Interviewer: Which surface of the target does the binder cover?

Designer: A patch of helices and loops on valyl-tRNA synthetase from Pseudomonas, where methionines, prolines and other nonpolar residues lie among polar groups. Every structure and outcome here is computed, with nothing measured in an experiment.

Interviewer: The target sequence is: MAHAHKTKNSAIALAVTFAFVYSNTSLAEPKFAIAGVGALSCGQYLRPPSVNKEMSDAMVVTWIQGYLSGTNTQRFMDSETSMKKQPDGETLTAFVDKYCRDHPLETVYQASMNLDQSY

The starting minibinder, 67 residues long, is: MSERDQRMVRAVAERLIASGNLDADELQVLQRVYLYAWQQGEPDVTEDEVRAIVAEARRILDEARAA

The two are predicted to dock like this:
């Protein structure tokens, strides 16, 4: 028990120092960020550039598929039996189109999150 | 090139430089132009304007790589 007394005092001092440093640095942590098509507001999403519609459609489908692949990866890491089969690309965009018409203040990321919860 | 187009060139080039993508190919630059136009609500950008914006952004990237 005498050895635990020495280590206890040192461990307490280290823990307090780390907590103080982490507390100070966490006050400046950046906000959660979404990149690409997912960052579009629903109002923006519904008004795509008219040139090269195929490019715009591919960018949207690919982003949504990537998001749903990410949520499936998390399901696999949490429980190997809970992964879901993604809907086809037309179904993905049809859902997000309708969601965004109904929720103009939200984002494509939020639409995709709700899509993930609906199949 | 219009003031809007020059704004798009600057935004796209600065984003690619800041992310370390000085070697971005034509498709990567094009995708950034489409995304920026979409984000800014520029639905009336034409194919010719897109080509000009992509070309100018790539020129800026080439200069940044050479520096």

What does p.Leu35Lys do in the binder's second helix?

Designer: Computed binding goes down. Neither the start nor this variant has a reliable placement on the target, so contacts cannot explain it. The start remains the current lead.

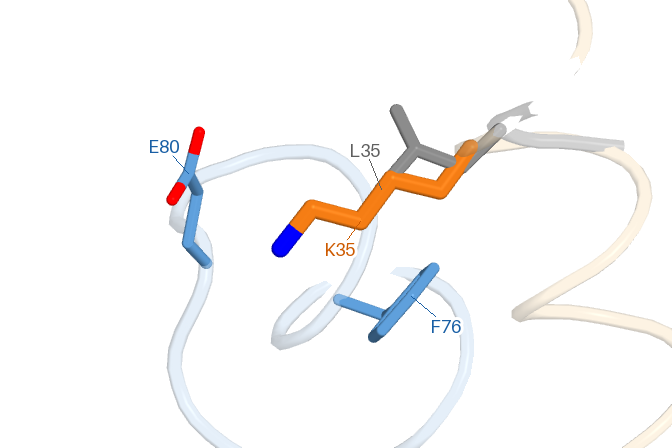
The p.Leu35Lys site near target Phe76 and Glu80, with the old binder overlaid on the new pose, old side chain gray, new orange and target residues blue. Here and below, any dashes link polar atoms that lie close in one sampled model; only those that persist from model to model count as bonds in the text.

Interviewer: And p.Ala37Ile, in the same helix?

Designer: It is superior by the score and becomes the current lead. The binder now has a credible pose, with its Ile37 against target Pro49. The larger side chain plausibly reaches a proline ring that alanine covers poorly.

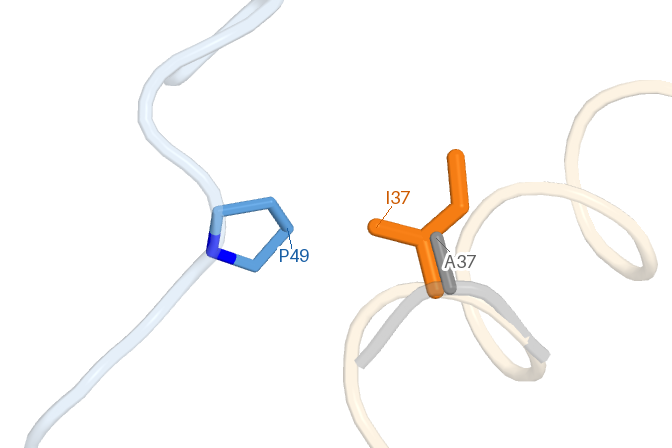
Mutation p.Ala37Ile beside target Pro49, with the old binder overlaid on the new pose.

Interviewer: What does adding p.Leu35Glu do?

Designer: Computed binding goes down sharply. In the current lead, Leu35 rests against target Gly36 and Leu40; with glutamate, the pose is uncertain. Burying a charge on that nonpolar surface is probably costly.

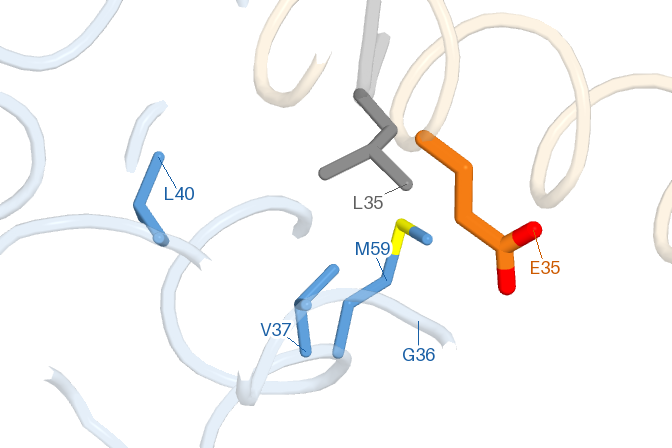
Mutation p.Leu35Glu with target Gly36, Val37, Leu40 and Met59.

Interviewer: How about p.Val45Ala, in a binder loop?

Designer: That variant is inferior by the score. Binder Val45 only grazes target Val51, yet alanine leaves the placement unclear. Valine may help shape the loop, since so slight a contact explains little.

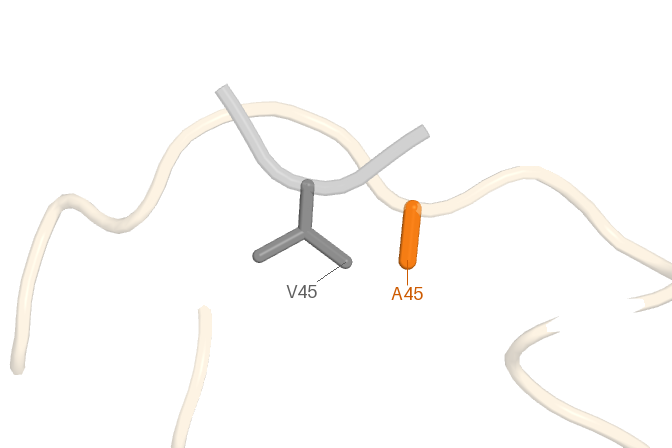
Mutation p.Val45Ala, with no target residue near enough to draw.

Interviewer: What happens with p.Leu35Val?

Designer: Computed binding goes far down, and no dependable pose remains. Valine is nonpolar but shorter than leucine and less suited to helices, so reaching target Gly36 and Leu40 may depend on shape as well as greasiness.

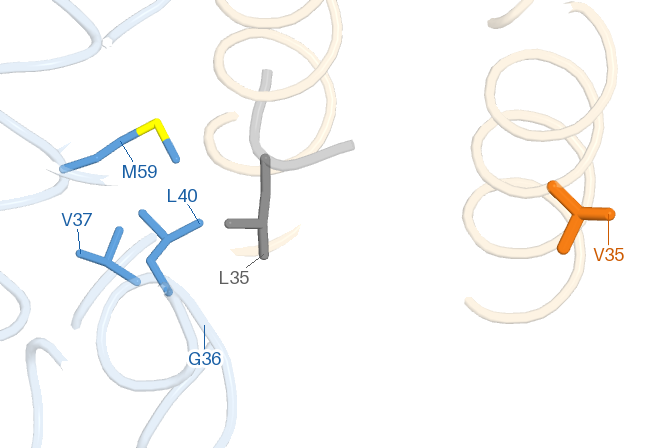
Mutation p.Leu35Val overlaid on the earlier pose, near target Gly36, Val37 and Leu40.

Interviewer: And next door, p.Tyr34Lys?

Designer: It is far inferior by the score. Binder Tyr34 lies against target Val51, Asn52, Met55 and Met59, whereas the lysine variant cannot be placed reliably. A long, charged side chain probably suits this largely nonpolar spot poorly.

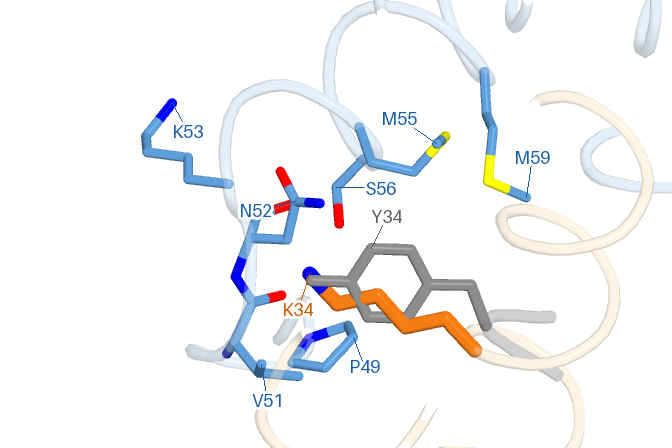
Mutation p.Tyr34Lys overlaid on the earlier pose, near target Val51, Asn52, Met55 and Met59.

Interviewer: What about p.Asn21Asp+p.Trp38Phe, in a loop and the second helix?

Designer: Computed binding goes down steeply, leaving the pose in doubt. Binder Asn21 has no steady contact, but Trp38 nestles among target Leu40, Tyr45, Pro48, Pro49, Ser56 and Val60 and hydrogen-bonds to the Gln44 backbone. Phenylalanine is smaller and lacks the ring NH for that bond. That is a likely cause, though the two mutations are not separated.

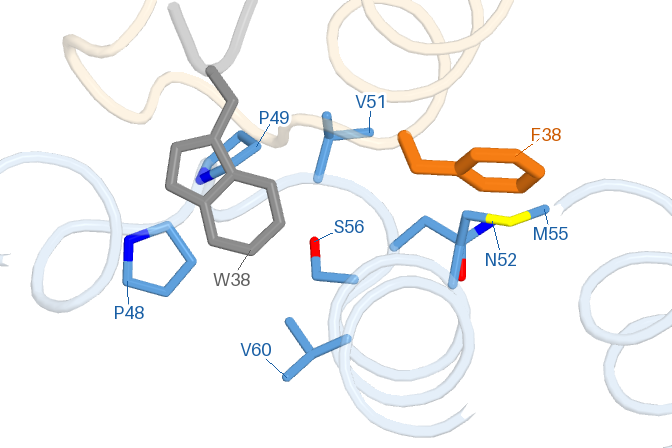
Mutation p.Trp38Phe overlaid on the earlier pose, near target Pro48, Pro49, Ser56 and Val60.

Interviewer: How does p.Leu27Arg fare, early in the second helix?

Designer: By the score, it is inferior. Binder Leu27 just brushes target Met55, and arginine gives no trustworthy pose. Charge may be unwelcome there, but the contact evidence is thin.

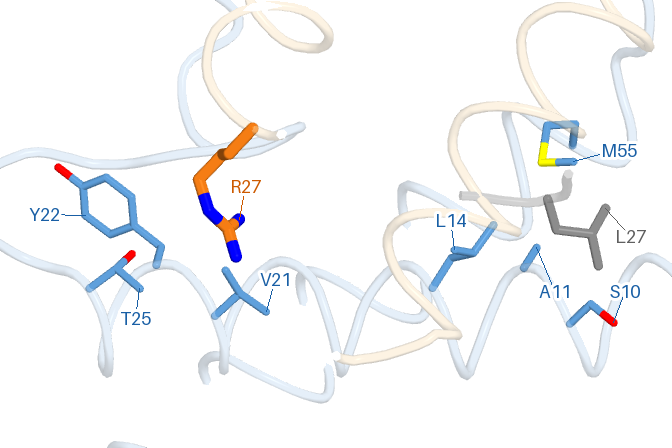
Mutation p.Leu27Arg overlaid on the earlier pose, near target Leu14, Tyr22 and Met55.

Interviewer: And p.Gln39Ala, at that helix's other end?

Designer: Computed binding goes down, and the placement becomes uncertain. Binder Gln39 leans on target Leu40, while its backbone hydrogen-bonds to target Gln44. Alanine keeps the backbone groups, so lost side-chain packing seems the likelier reason.

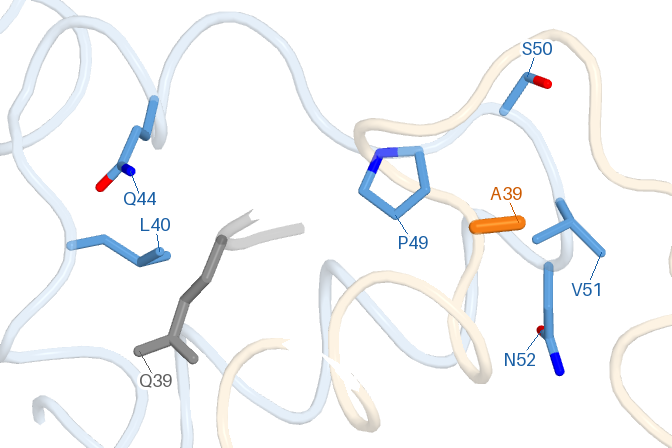
Mutation p.Gln39Ala overlaid on the earlier pose, near target Leu40 and Gln44.

Interviewer: What comes of the loop mutation p.Asp25Asn?

Designer: It is much inferior by the score, with no settled pose. Binder Asp25 has no consistent target partner, so contacts do not explain why removing its charge matters.

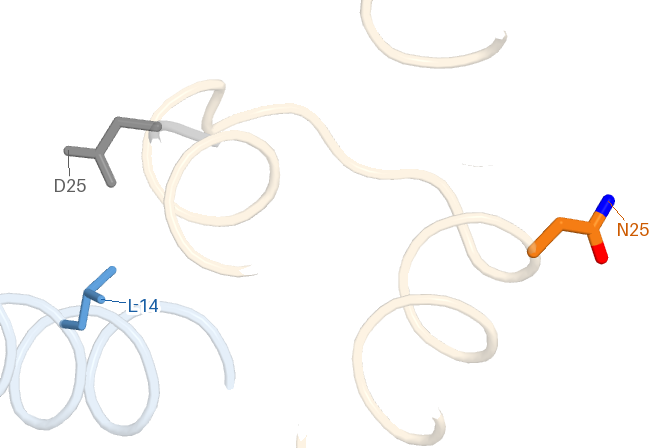
Mutation p.Asp25Asn overlaid on the earlier pose, near target Leu14.

Interviewer: And p.Ser19Tyr+p.Gln28Leu, in the first and second helices?

Designer: Computed binding goes down a long way. Neither original residue steadily touches the target, and the more hydrophobic pair leaves the pose unresolved. The contacts offer no cause, and neither mutation can be singled out.

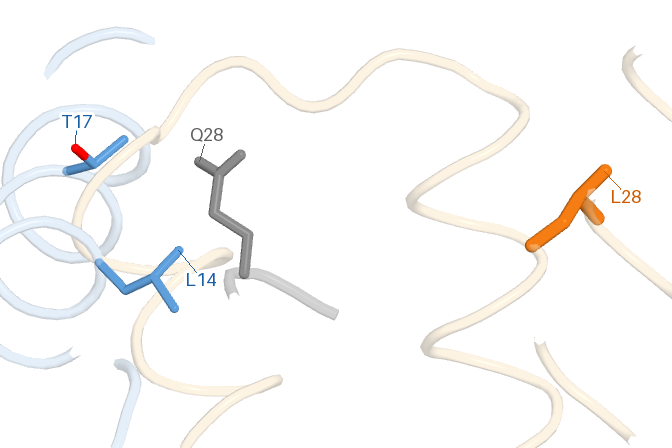
Mutation p.Gln28Leu overlaid on the earlier pose, near target Leu14 and Thr17.

Interviewer: What does p.Leu35Phe+p.Trp38Arg do?

Designer: This pair is far inferior by the score and lacks a reliable pose. Binder Leu35 and Trp38 both cover target Leu40. Phenylalanine may crowd that spot, and arginine brings charge to tryptophan's mostly nonpolar pocket; either could be responsible.

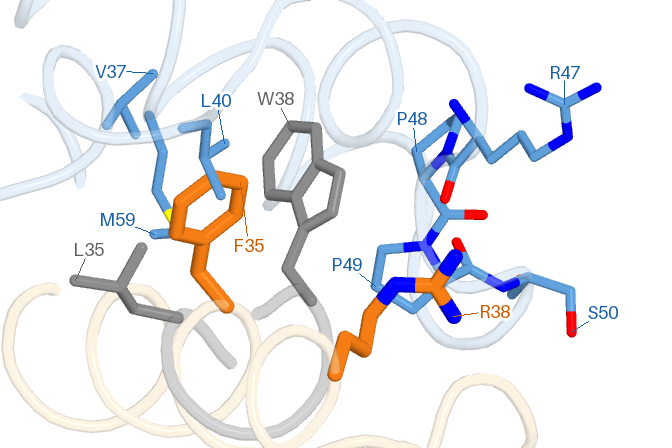
Mutations p.Leu35Phe+p.Trp38Arg overlaid on the earlier pose, near target Val37, Leu40, Arg47 and Pro49.

Interviewer: How about reversing a second-helix charge with p.Arg32Glu?

Designer: Computed binding goes up, and the mutation joins p.Ala37Ile in the current lead. Neither arginine nor glutamate holds a target contact here, but binder Tyr34 and Glu47 gain hydrogen bonds to target Asn52. The effect looks indirect, perhaps through altered electrostatics.

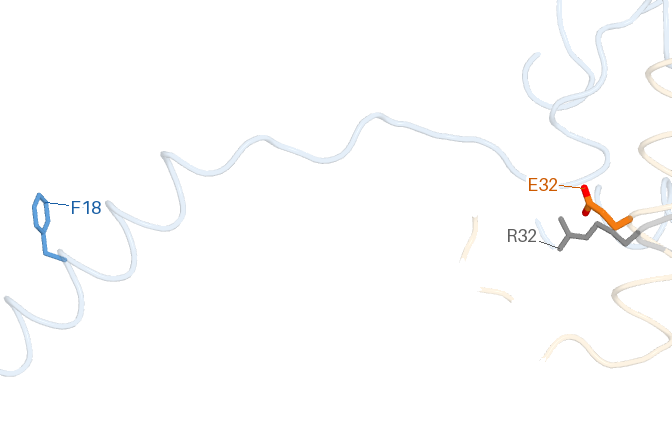
Mutation p.Arg32Glu with target Phe18.

Interviewer: And its neighbour, p.Gln31Ile?

Designer: Computed binding is essentially unchanged, so the current lead keeps Gln31. Glutamine sits against target Met59, which isoleucine only skims. Added hydrophobicity apparently offers little without a close fit.

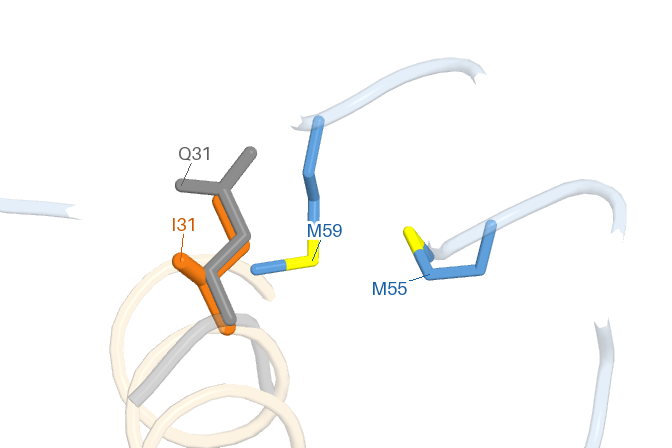
Mutation p.Gln31Ile with target Met55 and Met59.

Interviewer: What about p.Leu35Val+p.Gln39Thr?

Designer: Computed binding goes down heavily, and the pose is doubtful. Two binder residues touching target Leu40 become shorter and beta-branched. The valine mutation alone is very costly in an earlier lead, so it may suffice; threonine's share is unknown.

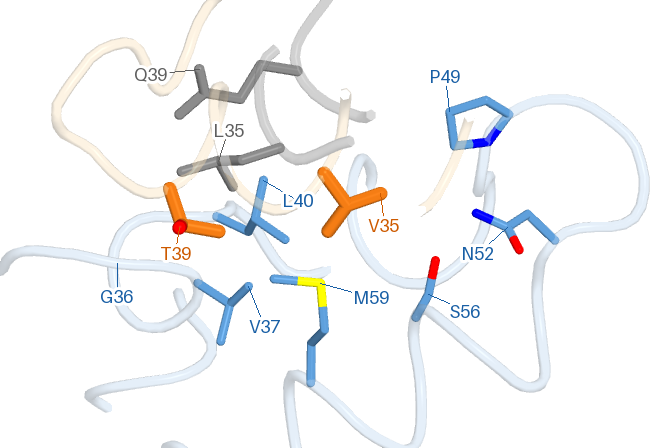
Mutations p.Leu35Val+p.Gln39Thr with target Gly36, Val37 and Leu40.

Interviewer: And p.Val9Ala+p.Tyr34Asn, in the first and second helices?

Designer: The variant is superior by the score, and both mutations are kept. Binder position 9 has no steady target contact before or after. Asn34 gives up tyrosine's contacts with target Val51 and Asn52, stays against Met55 and Met59, and hydrogen-bonds to Ser56.

Elsewhere, binder Gln31 reaches target Met55, binder Leu35 reaches target Val37, and the backbone of binder Pro43 hydrogen-bonds to target Ser50. Binder Glu47 loses target Val51 and Asn52. A compact, neutral amide may let the helix settle in a way lysine cannot, but neither mutation can take sole credit.

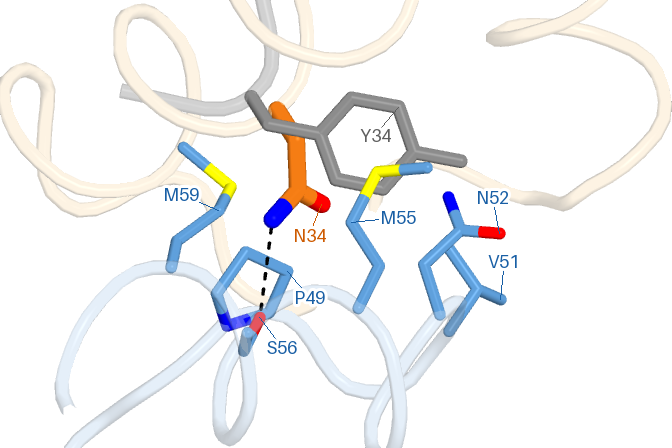
Mutation p.Tyr34Asn with target Asn52, Met55, Ser56 and Met59.

Interviewer: Which design is best overall?

Designer: The one carrying p.Val9Ala+p.Arg32Glu+p.Tyr34Asn+p.Ala37Ile. It is far superior to the start by the score, and its interface is predicted with confidence.

Its sequence is: MSERDQRMARAVAERLIASGNLDADELQVLQEVNLYIWQQGEPDVTEDEVRAIVAEARRILDEARAA

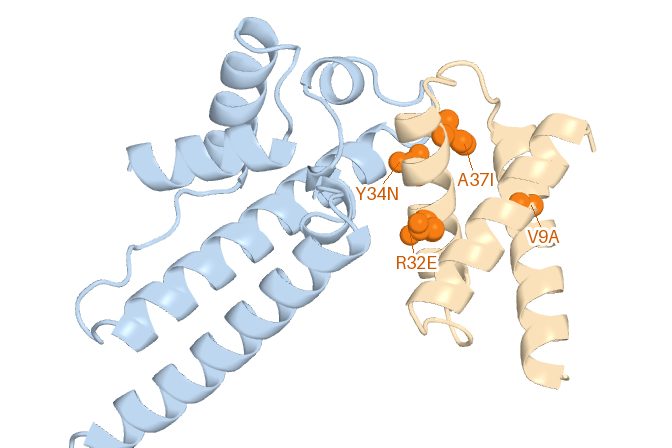
The whole final complex, with the target pale blue, the binder pale orange and side chains that differ from the start as orange spheres.

Interviewer: So what does this target want from a binder?

Designer: The predictions favor one helix presenting an uncharged, largely nonpolar face. Binder Trp38 is central, with a broad ring for the pocket around target Tyr45 and an NH for the Gln44 backbone. Leucine suits binder position 35, over target Gly36, Val37 and Leu40, and isoleucine suits position 37, against target Pro49.

Binder Leu30, Gln31 and Asn34 cover target Met55, and the latter two also cover Met59. Position 31 tolerates isoleucine, while position 34 accommodates the neutral hydrogen-bonding side chains tyrosine and asparagine. Binder Gln39 adds packing on target Leu40, and the backbones of binder Gln39 and Pro43 bond to target Gln44 and Ser50, respectively.

The predictions disfavor lysine at binder position 34, charge or valine at 35, arginine at 27, and alanine at 39 or 45. Replacing Trp38 also looks risky, though that evidence comes only from paired mutations. Outside the direct contacts, they favor keeping the binder's acidic Asp25 and Glu32.